The starting design was an 85-residue minibinder set against a bacterial mRNA interferase. Every structure and outcome described here was computed, and no binding was measured.

Target sequence: MLTLNHGEVWLANLNPGRGTEPGKTRPVLIVQSQALLDAGHPSTLVLPLTTKLIEDAEPLRLRLPAQDQLEQVSDVLVDQLRAVDNRRLIGQALATCDAEFMRRVYAALCEVMDVPNVA

Starting binder sequence: MDKYLRMLLEEVKDRARRRGIRNIEDILAVAEEVWAEYGEELFADGDDDDGEYFDLEDFMWDVFTYFAKDKFRRRRRRRRRRRRR

Here is the predicted structure of the unmutated complex.
Amino acid sequence: MLTLNHGEVWLANLNPGRGTEPGKTRPVLIVQSQALLDAGHPSTLVLPLTTKLIEDAEPLRLRLPAQDQLEQVSDVLVDQLRAVDNRRLIGQALATCDAEFMRRVYAALCEVMDVPNVA
Amino acid sequence: MDKYLRMLLEEVKDRARRRGIRNIEDILAVAEEVWAEYGEELFADGDDDDGEYFDLEDFMWDVFTYFAKDKFRRRRRRRRRRRRR
């Protein structure tokens, strides 16, 4: 039903309500391989975004400028990689990050996971 | 930085200083105290649902980032060794 692409920013409900509290909704950056997305994998690997900016926090955070339907400058939370059920993804892509930004995301992920970057 | 987040981070910093706390585990415990006293009220009105709800979990991660980021500072600066002579 949803068409999801690697490098897209989507609004996601990260904490569906369990009781009277509203769910926690924020943008997320899709980092799952396109092959898994195309195969209909029922969950998606994402990095959450926040507008609560903290300067000089690389590689834990990468600054993403406002663009497309993503209206505010955000930090990508590189150290909060998670899988979300696809039903938590809402609407349509807010933005598509370019290849240069995604390479910075990959480098930061490798650093926080202790994966050799250049390999 | 968000004004309320800055206020809470400064309170955590001040309490940690007064108590002689320097390790991240104990700083995070101080953060939990500060959230219970001020954070819930400052961010309880999440009726402005602009796609970002902010709760204790978010705060704890921001505290970690703020106080521990120098340990993980971008390698480029360290590896290149800026010379000032």

The binder lay against the target mainly through its third helix and the loop before it. Its acidic D55, E57 and D58 surrounded target K24, with D58 also reaching R26, and its D62 paired with target R61. Along the helix, binder W61 rested on target Q80, T65 and Y66 on target I54, and F64 and F72 on target L60. Binder D2, F43 and F54 gathered around target K52.

In the first round, the binder mutation D55Q made the design far less likely to bind, by the model. The loop aspartate had formed a salt bridge with target K24, which neutral glutamine cannot do. The mutant could not be placed reliably, so the importance of that charge is an inference.

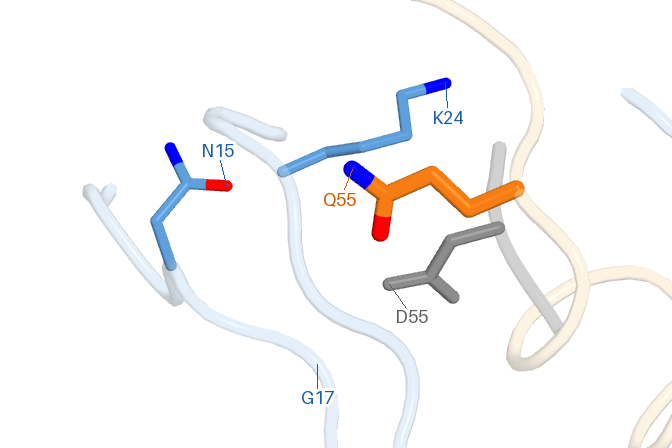
D55Q near target N15, G17 and K24, with the old side chain gray, the new one orange and target residues blue. Dashes in these pictures mark polar contacts in a single prediction; a bond that most other predictions lack is treated as absent in the text.

F72Y, in helix 3, was predicted to destabilize the complex severely. Phenylalanine had lain against target L60, and with tyrosine the model found no convincing arrangement. A hydroxyl may be costly at this nonpolar contact if it sheds water without finding a partner.

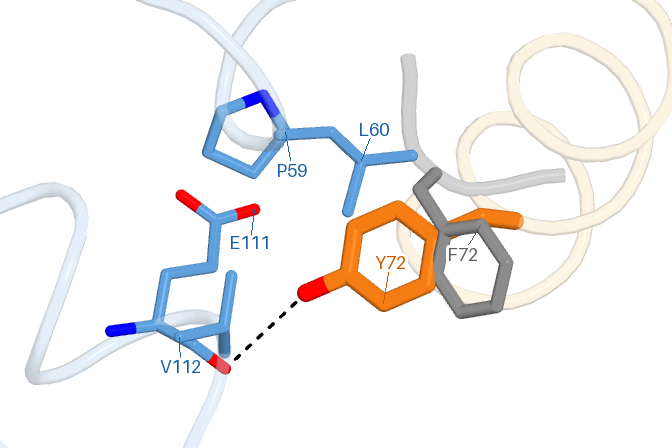
F72Y beside target P59, L60, E111 and V112.

With D2Q, the design was predicted to bind more weakly. Near the binder's N-terminus, D2 had leaned on target K52 and formed a salt bridge with it. Losing that attraction is a plausible cause, although the mutant's position was too uncertain to interpret.

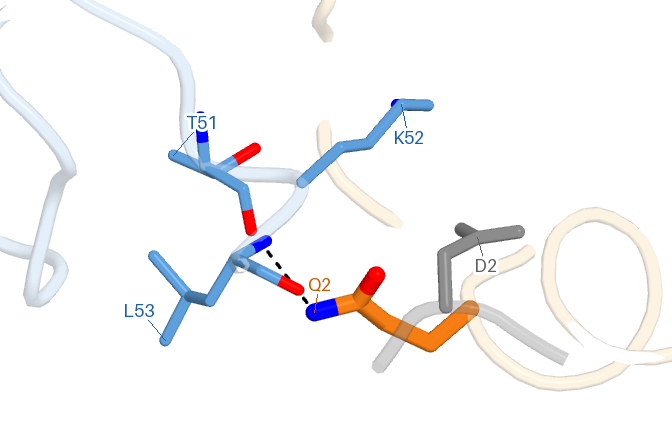
D2Q with target T51, K52 and L53.

F54Y was predicted to tighten binding, and this variant became the working design. Both rings sat against target K52 from the loop before helix 3, so the contacts do not explain the gain. A hydroxyl may simply be more welcome beside a lysine than beside the leucine that binder F72 faced.

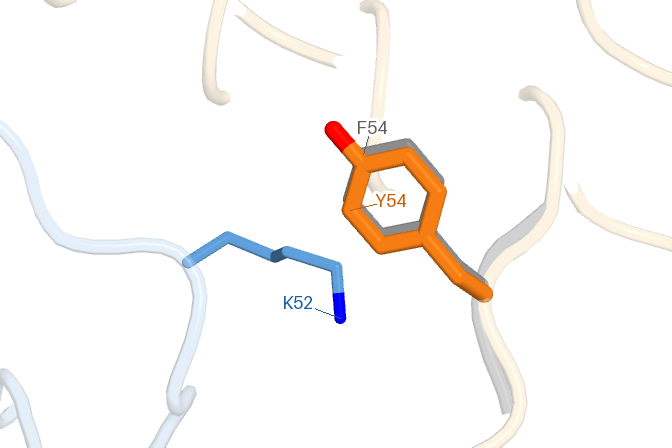
F54Y next to target K52.

The next round, W61S, lowered the modelled likelihood of binding. The helix 3 tryptophan had covered target Q80, whereas serine met target P22 in a shifted binder. Although some new contacts formed, the salt bridges from binder E52 to target R26 and binder E57 to target K24 disappeared. The large ring probably helped seat the helix.

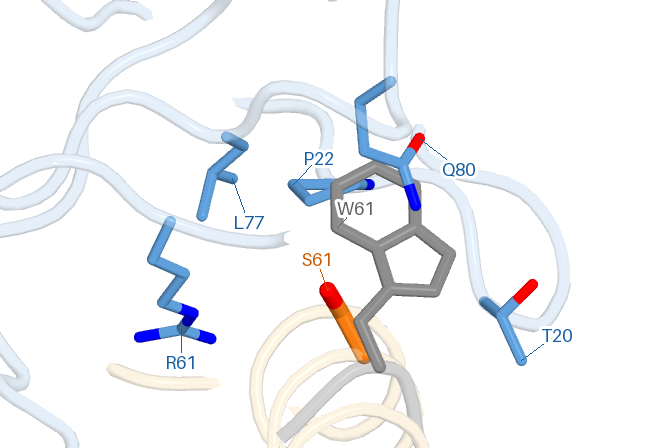
W61S among target T20, P22, R61, L77 and Q80.

D47R was predicted to stabilize the complex and was kept. The loop aspartate had made no lasting contact, but the longer arginine hydrogen-bonded to the backbone of target G23. Binder D48 also settled against target K52, while binder E52 lost its salt bridge to target R26. Arginine's reach and its ability to donate hydrogen bonds may account for the benefit.

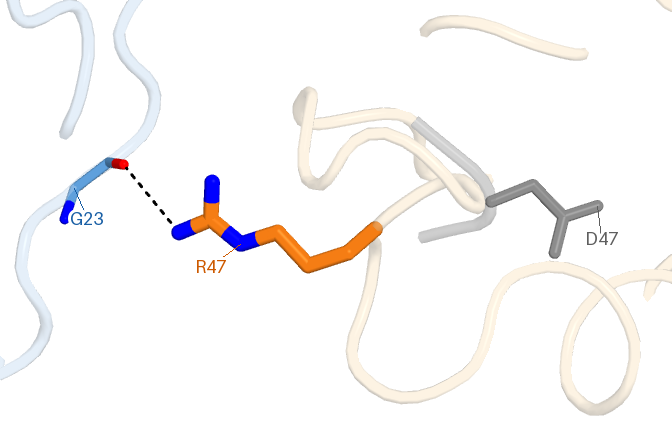
D47R near target G23, with the old binder laid onto the new pose.

The pair D2S/W61Q was predicted to bind far more weakly than the working design. Serine gave up the contact with target K52. Glutamine stayed against target Q80 and hydrogen-bonded to it and to D79, yet the binder shifted. Both positions had fared poorly when mutated singly, so neither mutation can take all the blame.

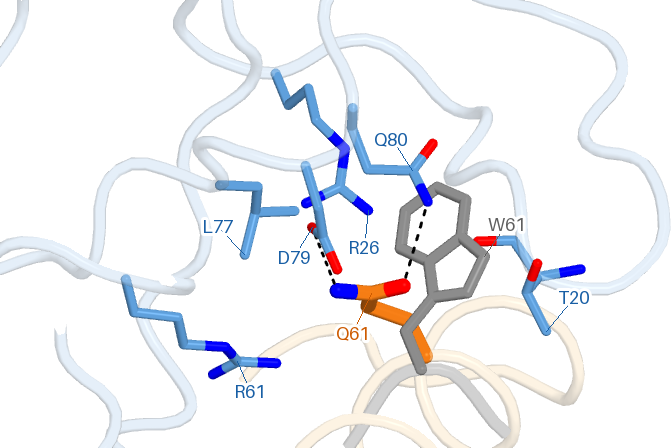
W61Q with target R61, L77, D79 and Q80 among its neighbours.

V63A/R76L, both in helix 3, made binding more likely by the model, and both were carried forward. Position 63 had no steady target contact before or after. At 76, a salt bridge to target E111 gave way to leucine packing against P59 and E111. Binder R73 gained a hydrogen bond to the backbone of target E58, and binder R79 a salt bridge to target D114. The new packing is an attractive explanation, but the mutations were not tested separately.

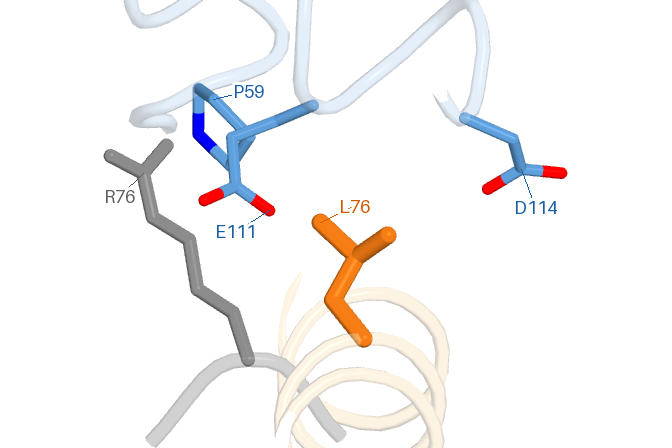
R76L near target P59, E111 and D114, with the old binder superimposed on the new pose.

Y66E weakened predicted binding. The helix 3 tyrosine had rested on target I54, which glutamate only grazed. A charged side chain is presumably a poor substitute for a ring in covering an isoleucine.

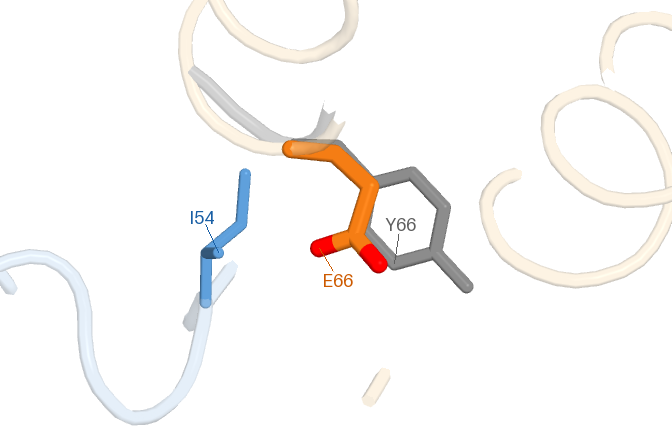
Y66E beside target I54.

Y53I left predicted binding about the same and was not adopted. Isoleucine lay against target K24 as tyrosine had, and its backbone hydrogen-bonded to target R26, while binder E52 lost a hydrogen bond to target Q72. This loop position did not appear to need a ring.

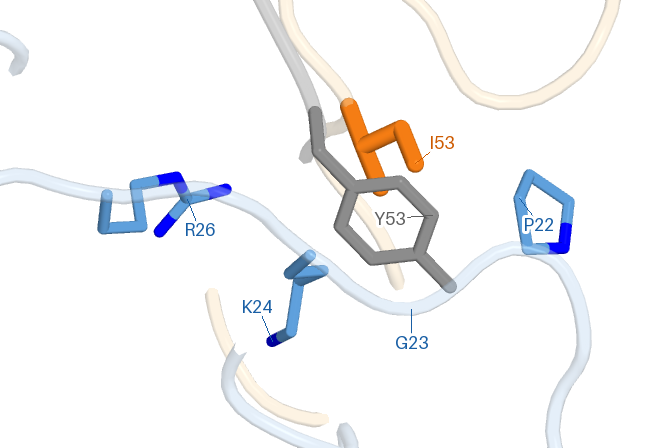
Y53I with target P22, G23, K24 and R26.

E52Q made the design neither more nor less likely to bind, by the model, so glutamate stayed. Both loop side chains hydrogen-bonded to target T51 and Q72. An amide can serve such neutral partners too, which suggests that the charge mattered little here.

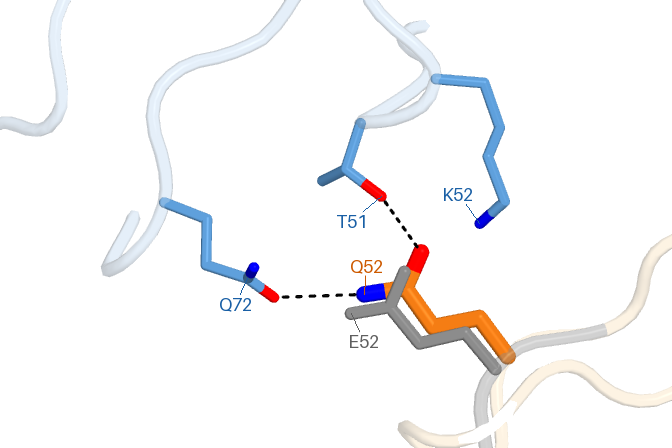
E52Q near target T51, K52 and Q72.

Y53A/L76Y was predicted to bind more tightly and became the working design. Alanine fitted against target P22 and K24, with a backbone hydrogen bond to R26. Tyrosine kept leucine's contacts with target P59 and E111 and added E58. Nearby, binder R75 gained salt bridges to target E111 and D114, and binder R79 to E111. These gains apparently outweighed the loss of binder E52's hydrogen bonds and of binder F72's contact with target P59, though each mutation's share is unknown.

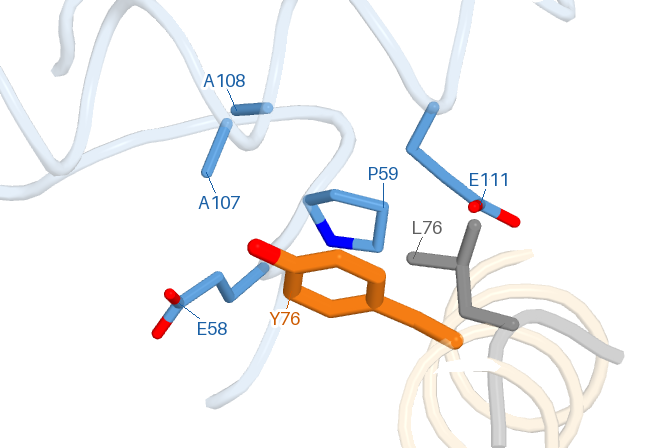
L76Y among target E58, P59, A107, A108 and E111, with the old binder laid onto the new pose.

F43W was predicted to destabilize the complex. Either ring at this loop position only brushed target K52, but binder A53 lost its backbone hydrogen bond to target R26. The bulkier tryptophan may have disturbed the loop while adding no useful contact.

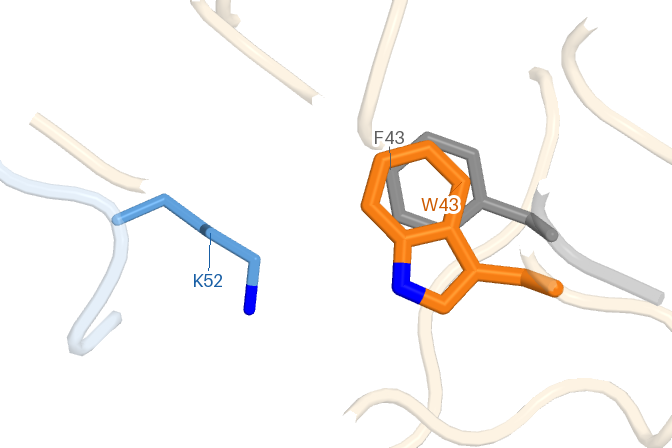
F43W near target K52.

With D62V, binding became far less likely in the model. This helix 3 aspartate had both touched target I54 and formed a salt bridge with R61, and no dependable complex emerged without it. Valine cannot pair with arginine and is also poorly suited to helices, so either effect could have contributed.

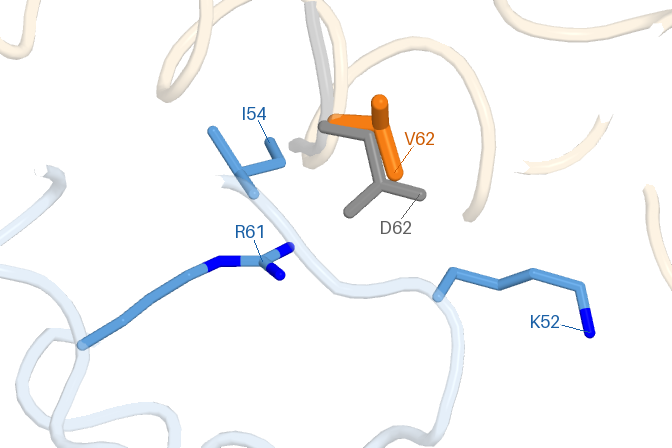
D62V with target K52, I54 and R61.

The D45N variant was predicted to bind more weakly. The loop aspartate had made only glancing contact with target P22, and asparagine made none that persisted. So small a difference in contacts leaves the result unexplained.

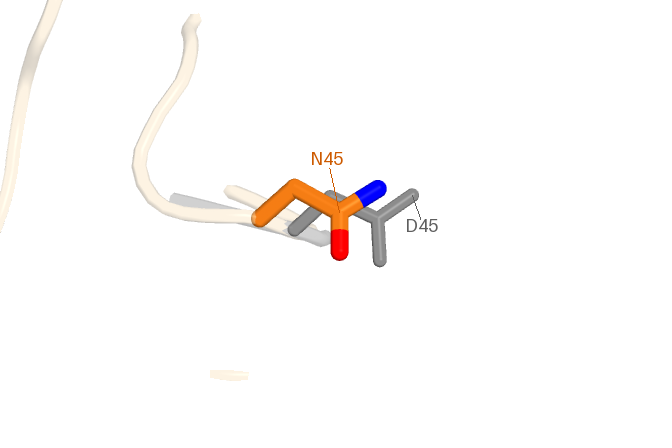
D45N, with no target residue close enough to be drawn.

T65V/R73Y, both in helix 3, was predicted to destabilize the complex greatly. Valine retained threonine's contacts with target I54 and R61 and added L60. Tyrosine abandoned arginine's salt bridge with target D56 and lay against P59, L60 and E111. Binder R77 took up contact with D56, but binder F72 lost target L60, and binder R75 its bridges to target E111 and D114. The new ring may have displaced its neighbours, although valine's part cannot be separated.

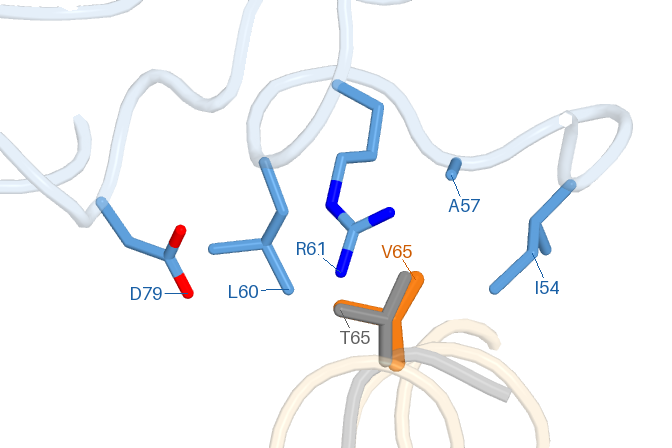
T65V among target I54, A57, L60, R61 and D79.

The best design overall carried D47R/Y53A/F54Y/V63A/R76Y and was, by the model, far more likely to bind than the starting design, with a confidently predicted interface.

Final binder sequence: MDKYLRMLLEEVKDRARRRGIRNIEDILAVAEEVWAEYGEELFADGRDDDGEAYDLEDFMWDAFTYFAKDKFRRRYRRRRRRRRR

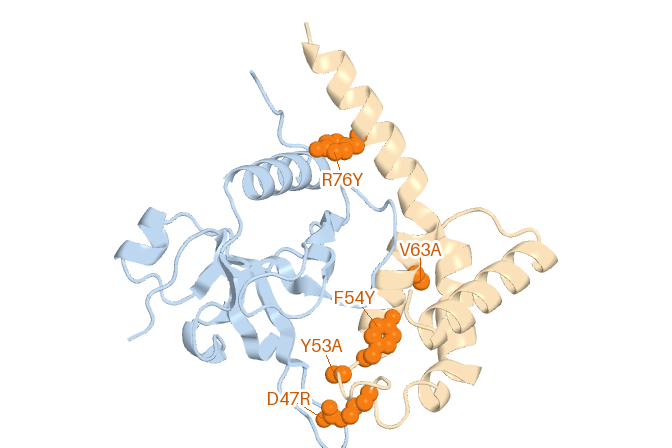
The whole final complex, with the target pale blue, the binder pale orange and side chains that differ from the start as orange spheres.

Against this target, the predictions favor a binder that matches a basic patch, a nonpolar stretch and an acidic patch in turn. Acidic side chains at binder positions 55, 57, 58 and 62 meet target K24, R26 and R61, with the strongest evidence for D55 and D62. Rings supply much of the packing: binder W61 on target Q80, Y66 on I54, and F72 on L60. Toward the binder's C-terminus, arginines at 73, 75 and 79 pair with target D56, E111 and D114, and tyrosine at 76 covers target P59, although no single mutation isolated these positions. In the binder's loops, the predictions favor D2 and Y54 beside target K52 and arginine at 47 near target P22 and G23, while 53 tolerates smaller side chains and 52 an amide.

They argue against neutralizing binder D2, D45, D55 or D62, replacing the rings at 61 and 66 with smaller polar groups, adding a hydroxyl at 72, or enlarging 43. Extra contacts at a mutated position did not guarantee tighter predicted binding, so each mutation is best judged by what happens across the whole interface.